How does a binder grip a site where a tryptophan and a few small, water-avoiding side chains lie among arginines, tyrosines and an aspartate? Covering nonpolar surface is generally favorable, but any charge or hydroxyl that loses its water in the process needs a new partner. That is the problem posed by a DUF7700 domain-containing protein from a Chloroflexota bacterium.

The target sequence: MSDEPATDQARVDAGGIAFAMRYRDDIAGDEGLCIEVRADVEGQDTELLRFDCFRVAPHYHYGPEADDERLMLDLTAAGDSLDWTLNVFERGRLRSMIERAGYESVAFGLNEHEVAEAMPRVVNAAREIVEGRQG

The starting design, a helical minibinder of 74 residues: PSEEEYARARARQREARRQYREAKEEWERRGRTDEELKETIRRLALAWYRIQKKYPGIEGQISEDSLYMILYEL

Here is the predicted structure of the unmutated complex.
Amino acid sequence: MSDEPATDQARVDAGGIAFAMRYRDDIAGDEGLCIEVRADVEGQDTELLRFDCFRVAPHYHYGPEADDERLMLDLTAAGDSLDWTLNVFERGRLRSMIERAGYESVAFGLNEHEVAEAMPRVVNAAREIVEGRQG
Amino acid sequence: PSEEEYARARARQREARRQYREAKEEWERRGRTDEELKETIRRLALAWYRIQKKYPGIEGQISEDSLYMILYEL
């Protein structure tokens, strides 16, 4: 019947990275869409950035894993955390954020055109997951 | 900084955040085209950010990536 059964997760690969999206509700007092930006780094599927678009305490993380840099997102400044996150992707911020996370080779090889072409798929998947879980 | 300095900083930050919220809401209501309000939003975001740089641990911080989006992508 439905050709897309992923009501709480999705993955979009483009431009040398992947957007791995999953709704999380296993957090005490919070819930929301988690979007990981991932890439193959020396043969390992690696999380480069993570955007936790949670309802109460939204935040995001820079890699590398050993130095899990977590930044809180103030909703007065950012507005809706998912909208803010998607705007980060659509405004071409990913190259510099991936560099800051310590993955210069991935950032150098990033195909921004292909990422931009994939953005409608990322946006639709993200919003569908949230709509299906939050109503 | 002393407890009194932090209290004053929190008050200044709350006011900057309030004015930011009001300006941004009005700018959006006007269709995101009012350049004077855009500049006001940016000035307030900078004022907000400068406070947190002086007072480590103060609540209600704006992240550097959020500030960047406001200053350059708004």
């Amino acid at each position: 019947m439905s050709d897309e059964p992923a009501t709480d997760q999705a993955r979009v690969d483009a431009g040398g990275i992947a957007f791995a999206m999953r709704y999380r509700d296993d957090i005490a007092g919070d819930e929301g869409l988690c979007i990981e930006v991932r890439a193959d780094v020396e043969g390992q599927d690696t999380e480069l950035l993570r955007f936790d678009c949670f309802r109460v305490a939204p935040h995001y993380h820079y890699g590398p894993e050993a130095d899990d840099e977590r930044l809180m997102l103030d909703l007065t400044a950012a507005g809706d955390s998912l909208d803010w996150t998607l705007n980060v992707f659509e405004r071409g911020r990913l190259r510099s954020m991936i560099e800051r996370a310590g993955y210069e080779s991935v950032a150098f090889g990033l195909n921004e055109h292909e990422v931009a072409e994939a953005m409608p798929r990322v946006v639709n998947a993200a919003r569908e997951i949230v709509e299906g879980r939050q109503g | 900084p002393s407890e009194e300095e932090y209290a004053r900083a929190r008050a200044r930050q709350r006011e900057a955040r309030r004015q930011y919220r009001e300006a941004k809401e009005e700018w959006e209501r006007r269709g995101r085209t009012d350049e004077e309000l855009k500049e006001t939003i940016r000035r307030l975001a900078l004022a907000w950010y400068r406070i947190q740089k002086k007072y480590p641990g103060i609540e209600g911080q704006i992240s550097e990536d959020s500030l960047y989006m406001i200053l350059y992508e708004l």

All structures and shifts in binding here are computed, not measured. Each step applies changes to the incumbent, the best design so far, and changed residues always belong to the binder.

Step 1. Are K24->Q, E64->S and M69->Q together a gain or a loss for binding?

Result: A large predicted loss. In the incumbent, K24 in helix 1 hydrogen-bonds to the target's A77 backbone. In helix 3, E64 forms a salt bridge with target R100, and M69 lies against target N87, R91 and R93. The variant cannot be placed reliably, and no single change can take the blame.

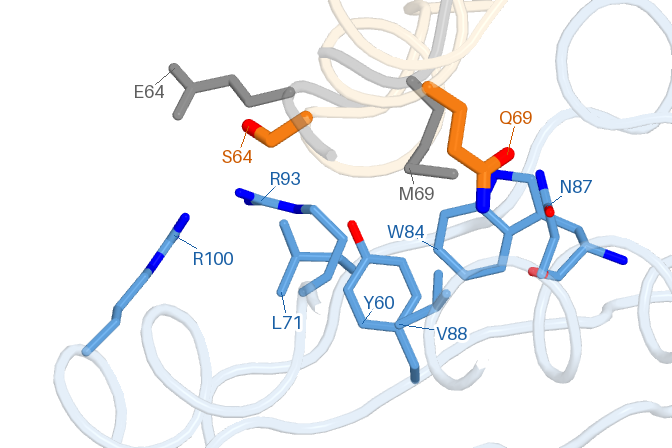
M69->Q and E64->S on the earlier pose, with old side chains gray, new ones orange and target residues, including N87, R93 and R100, blue. Only one of the repeated predictions is pictured each time, with dashes for its possible hydrogen bonds; the discussion ignores those that don't recur across predictions.

Step 2. Does the I62->Y variant gain or lose affinity?

Result: It is predicted to lose a great deal. The binder's loop residue I62 rests on target A77, and with tyrosine there is no dependable bound structure. A long aromatic side chain may not fit where the compact isoleucine does.

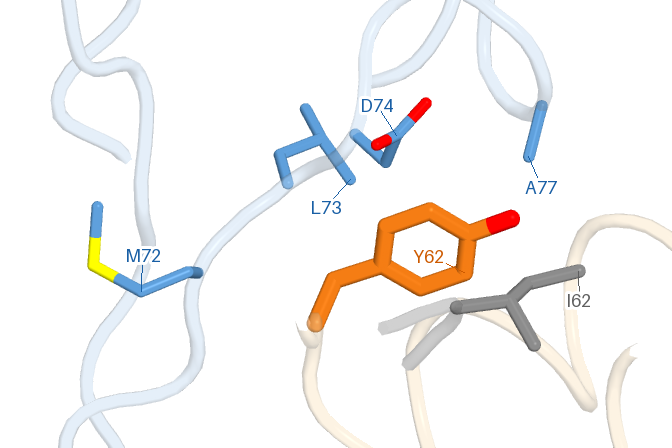
I62->Y laid onto the earlier pose, near target L73, D74 and A77.

Step 3. Is the design a worse binder than the incumbent after Y20->F and S66->L?

Result: No, it is predicted to bind better, and both changes carry forward. In helix 1, F20 keeps tyrosine's contact with target T76 and A77 but drops its hydrogen bond to the A77 backbone. In helix 3, position 66 trades a hydrogen bond to target W84 for packing against L73, A77, A78 and W84.

Elsewhere, binder M69 reaches target W84 and binder E73 gains a salt bridge with target R91, while binder K24 loses its backbone bond and S63 its packing on target Y60. Nonpolar side chains may suit this alanine-rich patch, but the step cannot divide the credit.

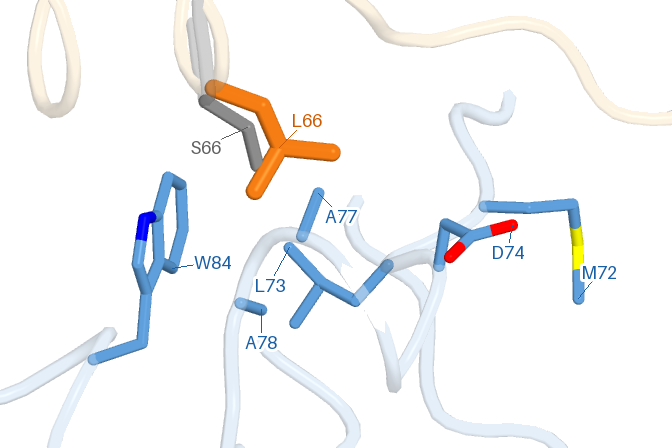
S66->L beside target L73, A77, A78 and W84.

Step 4. Does the variant with K54->R and Y55->F bind less well than the incumbent?

Result: Yes, far less well by prediction. Neither K54 in helix 2 nor Y55 in the following loop has a steady contact with the target, yet the variant finds no convincing placement. The contacts do not explain this.

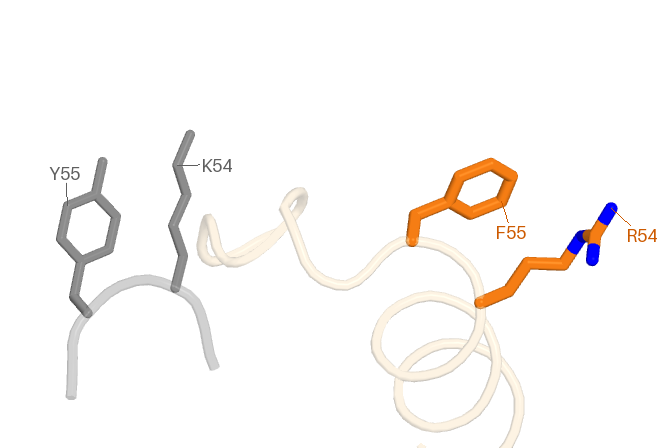
K54->R and Y55->F on the earlier pose, with no target residue near enough to draw.

Step 5. Does the F20->Y variant lose affinity?

Result: Yes, predicted affinity falls sharply. The ring still lies on target T76 and A77, and the hydrogen bond to the A77 backbone returns. This isolates the hydroxyl as a liability in this incumbent, perhaps because the bond does not repay the cost of stripping away its water.

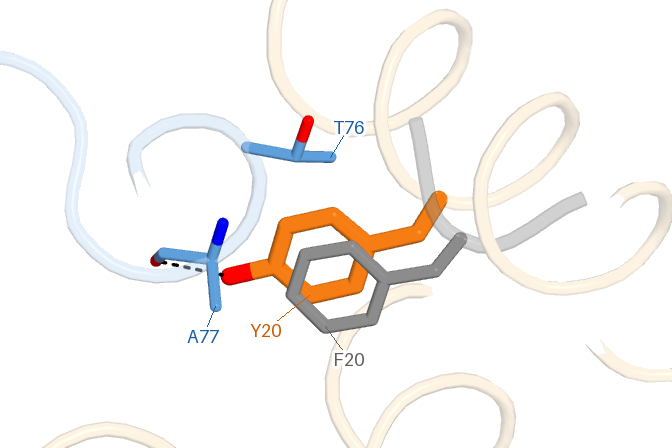
F20->Y beside target T76 and A77.

Step 6. Does the binder hold on more tightly with Q61->N and Y68->Q?

Result: Seemingly not; its modelled grip loosens. Loop position 61 only grazes target D74 either way. Y68 in helix 3 lies against target R93, which glutamine hardly reaches, and binder M69 loses contact with target R91. An aromatic face is a good partner for arginine, so the lost ring is a plausible but unproven cause.

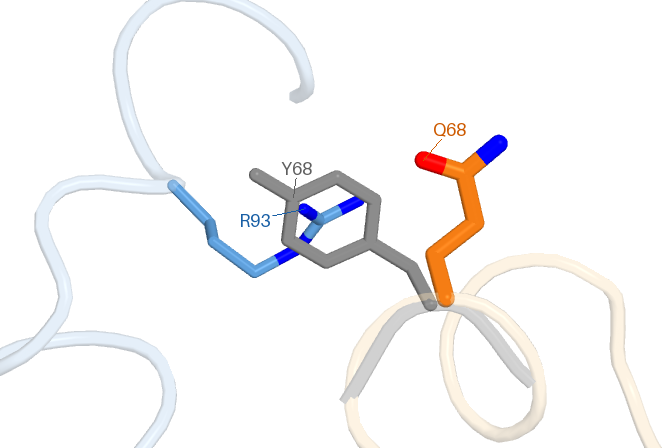
Y68->Q beside target R93.

Step 7. Would you call E73->Q a gain or a loss for binding?

Result: A heavy loss, as computed. E73, in the binder's closing loop, both touches target R91 and pairs with its charge. Glutamine keeps no steady contact, and binder M69 comes away from target R93. The two side chains are nearly the same size, which points to the negative charge as what matters.

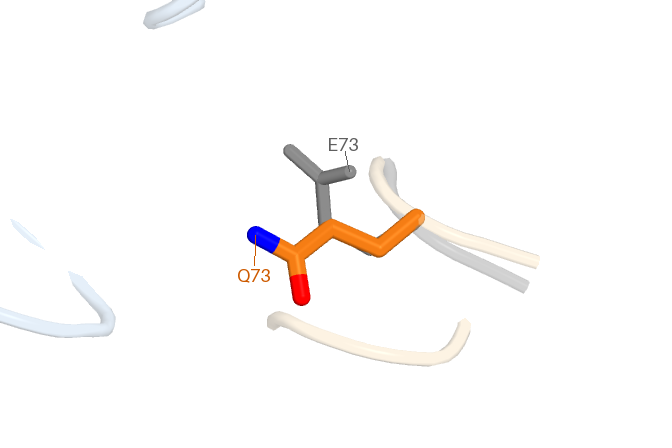
E73->Q with the old binder laid onto the new pose and no target residue close enough to draw.

Step 8. Does F20->P raise or lower affinity?

Result: It lowers predicted affinity greatly, leaving no reliable complex. Proline removes the ring that covers target T76 and A77. It also lacks the backbone NH used in helical hydrogen bonding, so it may distort helix 1.

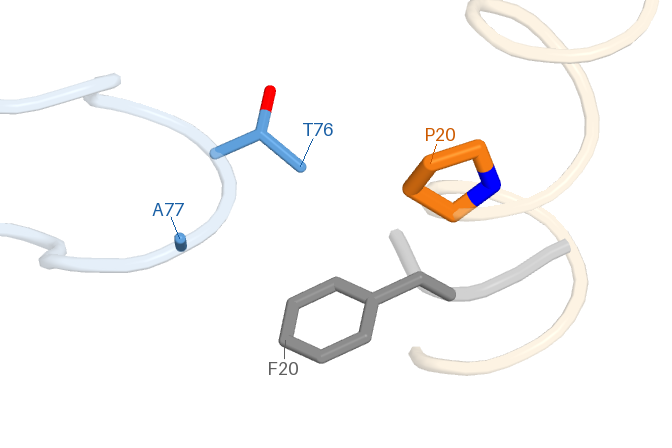
F20->P on the earlier pose, beside target T76 and A77.

Step 9. Is this a worse binder after R17->E, M69->F and E73->N?

Result: Yes, it is predicted to bind far worse, and its position becomes uncertain. In the incumbent, R17 in helix 1 pairs with target D74 and hydrogen-bonds to T76, M69 fits among target W84, N87, V88, R91 and R93, and E73 pairs with that R91. The changes remove charge partners, could set one acid against another, and replace a flexible chain with a rigid ring. Any of these might contribute.

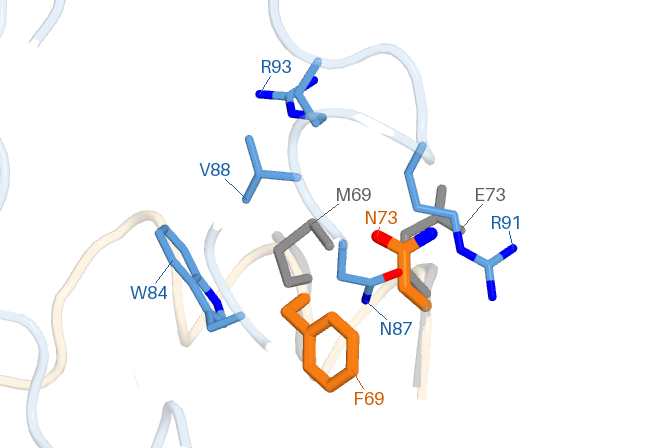
M69->F and E73->N on the earlier pose, with target W84, N87, V88, R91 and R93.

Step 10. Does the variant with A47->E, Y55->F and L66->S bind less well than the incumbent?

Result: No, it is expected to bind better, and all three changes are kept. Position 47 in helix 2 and loop position 55 have no steady target contact before or after. Serine only brushes target L73, A77, A78 and W84, where leucine packs, but binder S63 regains its packing on target Y60 and binder E64 its salt bridge with target R100.

A smaller residue at 66 may let helix 3 settle differently, though no change is isolated. Y55->F, part of the loss in step 4, is evidently tolerable in this company.

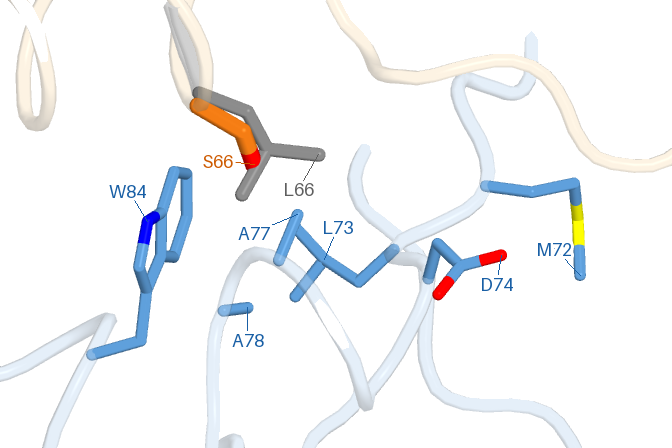
L66->S beside target L73, A77, A78 and W84.

Step 11. Do S66->E and M69->S cost the binder affinity?

Result: Yes, much predicted affinity is lost, and no trustworthy arrangement emerges. Glutamate would bring a charge to the largely nonpolar patch around target A78 and W84, while serine gives up methionine's broad reach along the target helix. The two effects cannot be separated here.

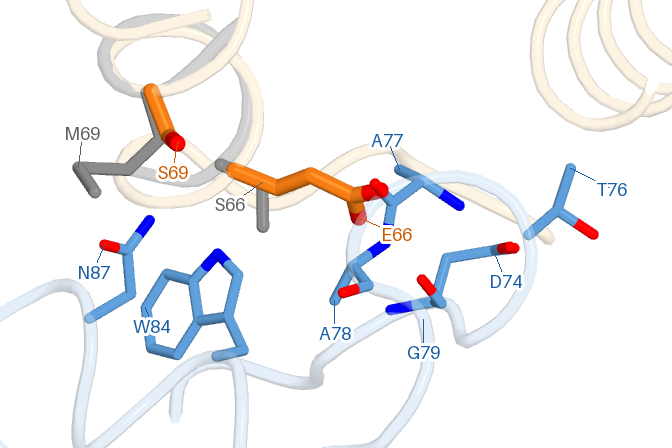
M69->S and S66->E on the earlier pose, near target A77, A78, W84 and N87.

Step 12. Does the variant with G60->Y and M69->S hold the target more tightly?

Result: Seemingly not; its predicted grip stays similar, and the incumbent remains. Binder loop position 60 skims target D74 as either residue. S69 replaces methionine's packing with hydrogen bonds to target W84 and R93. Binder D65 swaps its salt bridge to that R93 for a backbone hydrogen bond, binder E73 bonds to target N87, and binder R17 leans on target T76. Since serine can be accommodated at 69, suspicion for step 11 shifts toward S66->E.

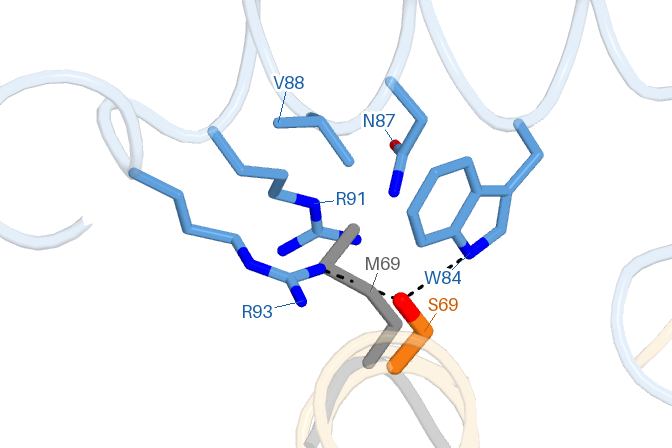
M69->S among target W84, N87, V88, R91 and R93.

Step 13. Is the combination of F20->Q, D65->F and S66->V a gain or a loss?

Result: A large computed loss, with no credible docking. D65 in helix 3 hydrogen-bonds to target Y60 and Y62, touches W84 and pairs with R93. Phenylalanine can supply neither those bonds nor the charge. The binder also loses its ring on target T76 and A77 and gains a branched side chain at 66, so the damage may be shared.

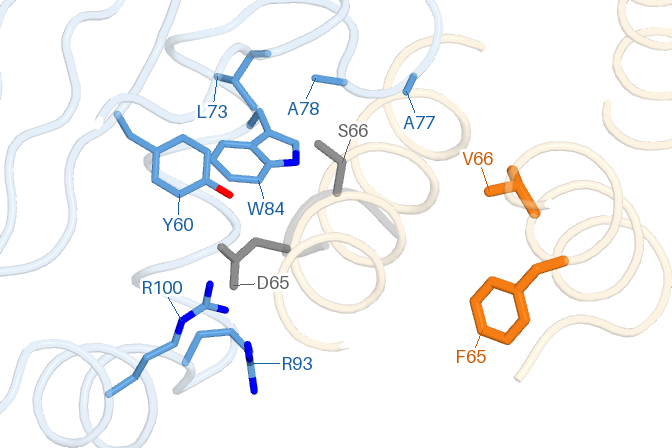
D65->F and S66->V on the earlier pose, near target Y60, A78, W84 and R93.

Step 14. Does the binder gain or lose affinity with G60->Y alone?

Result: It gains predicted affinity and becomes the incumbent. The new tyrosine makes only glancing contact with target D74, as glycine does, while binder R17 adds packing on target T76. The benefit may be indirect, perhaps through a less flexible loop. Comparison with step 12 suggests that M69->S cancels it there.

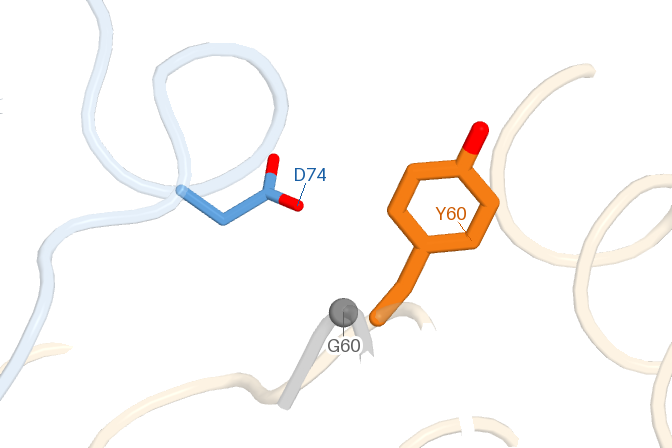
The binder's G60->Y beside target D74.

Step 15. Is the design a worse binder after K24->Q and I70->K?

Result: Yes, far worse in the prediction. K24 only skirts target T76 through G79, whereas glutamine hydrogen-bonds to the T76 backbone. Position 70 in helix 3 stays at the edge of target A77, and binder E73 loses its packing on target R91. A lysine may be unwelcome near this arginine-rich site, but the contacts hardly explain so large a drop.

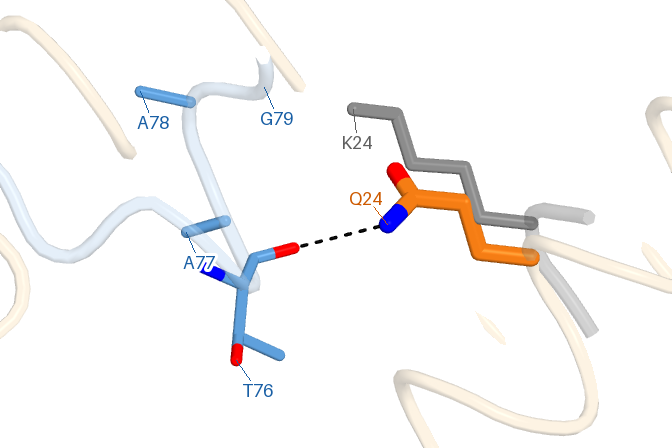
K24->Q beside target T76, A77, A78 and G79.

Step 16. Does the variant with K24->R and I62->V bind less well than the incumbent?

Result: Yes, it is modelled to bind less well. Arginine adds a hydrogen bond to the target's A77 backbone, and valine still rests on A77. Being a carbon smaller than isoleucine, valine may fill the space less well, or pinning down the arginine may cost more than its bond returns.

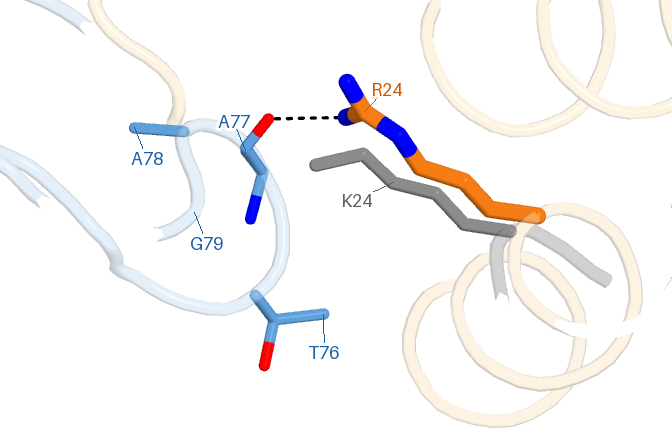
K24->R beside target T76, A77, A78 and G79.

Step 17. Is affinity lost with D65->N, I70->V and E73->L?

Result: Yes, the predicted loss is large, and the binding mode is unresolved. I70 has little contact to lose, but the other changes neutralize the partners of target R93 and R91. Asparagine keeps aspartate's shape yet would accept hydrogen bonds from target Y60 and Y62 less strongly. Lost charge is a likely cause, in line with step 7.

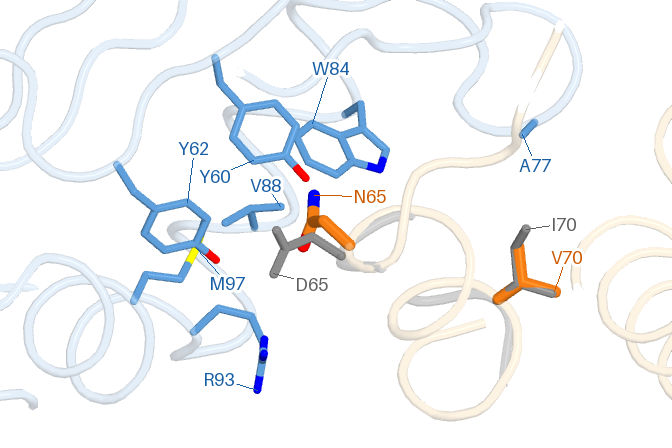
D65->N and I70->V on the earlier pose, near target Y60, Y62, A77, W84 and R93.

Step 18. Do I62->W and S63->F tighten the binder's hold?

Result: Seemingly not; its computed grip weakens greatly, with no clear way to sit on the target. In the incumbent's loop, I62 meets target A77, while S63 hydrogen-bonds to target Y60 and nestles against it and L71. Two bulky rings probably crowd this close approach, echoing step 2.

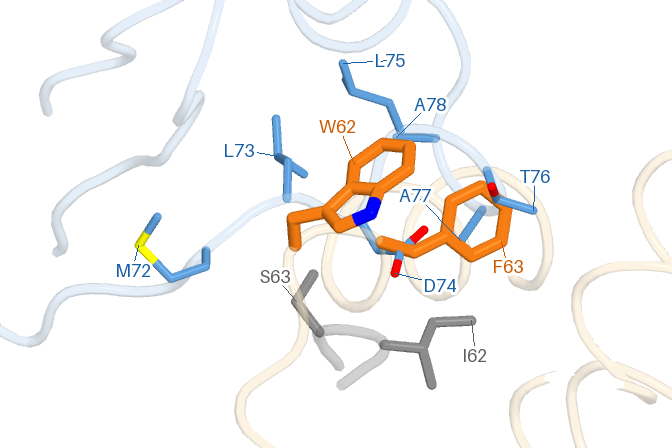
S63->F and I62->W on the earlier pose, along target M72 through A78.

Step 19. Do R17->L, Y60->D and S66->N amount to a gain or a loss?

Result: A large predicted loss. Leucine gives up the salt bridge to target D74 and the hydrogen bond to T76, and the binder's new D60 puts a negative charge near that same aspartate. N66 packs against target A77, A78 and W84 and hydrogen-bonds to W84. Any benefit from that is plausibly outweighed by turning attraction into repulsion at D74.

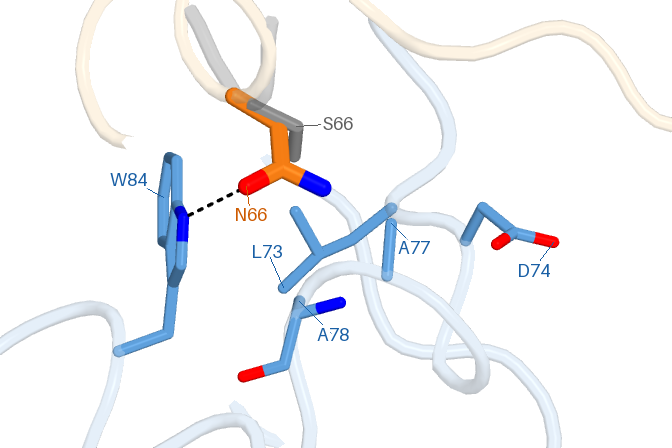
S66->N beside target L73, D74, A77, A78 and W84.

The best design overall comes from step 14. It carries Y20->F, A47->E, Y55->F and G60->Y, with position 66 back at serine. It is predicted to bind far better than the start, and its interface is modelled with confidence.

Its sequence: PSEEEYARARARQREARRQFREAKEEWERRGRTDEELKETIRRLALEWYRIQKKFPGIEYQISEDSLYMILYEL

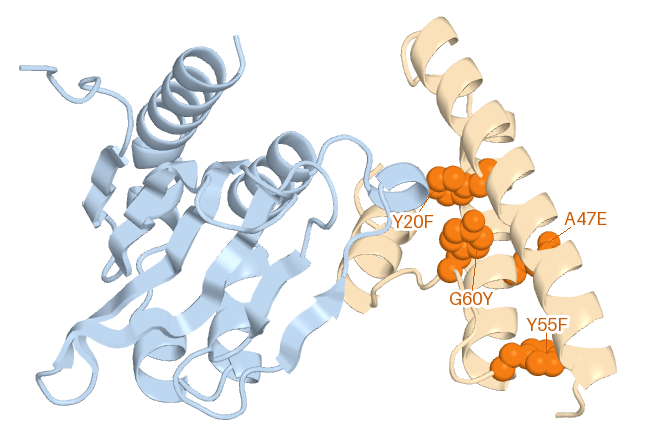
The whole final complex, with the target pale blue, the binder pale orange and side chains that differ from the start as orange spheres.

What does this target want from a binder? The predictions favor nonpolar cover over target T76 and A77, supplied by binder F20 and W48, with I62 also on A77. Phenylalanine is preferred to tyrosine at 20, while W48 goes untested. Along the target's helical face, they favor the ring of binder Y68 against target R93 and the flexible M69 between target W84 and the arginines. Tyrosine also beats glycine at binder position 60, despite scant contact.

Around that core, the predictions favor matched charges: binder R17 with target D74, and binder E64, D65 and E73 with target R100, R93 and R91, respectively. Only E73 among these is tested alone. Binder D65 also bonds to both target tyrosines, and the small S63 to target Y60. Position 66 appears in improved designs as both leucine and serine.

They disfavor large rings at binder positions 62 and 63, proline at 20, neutralizing the paired acids, and new acids near target D74 or the alanine patch, though much of that evidence comes from combined changes. An extra hydrogen bond is no guarantee either: every variant that adds one from position 20 or 24 to the target backbone is predicted to bind worse.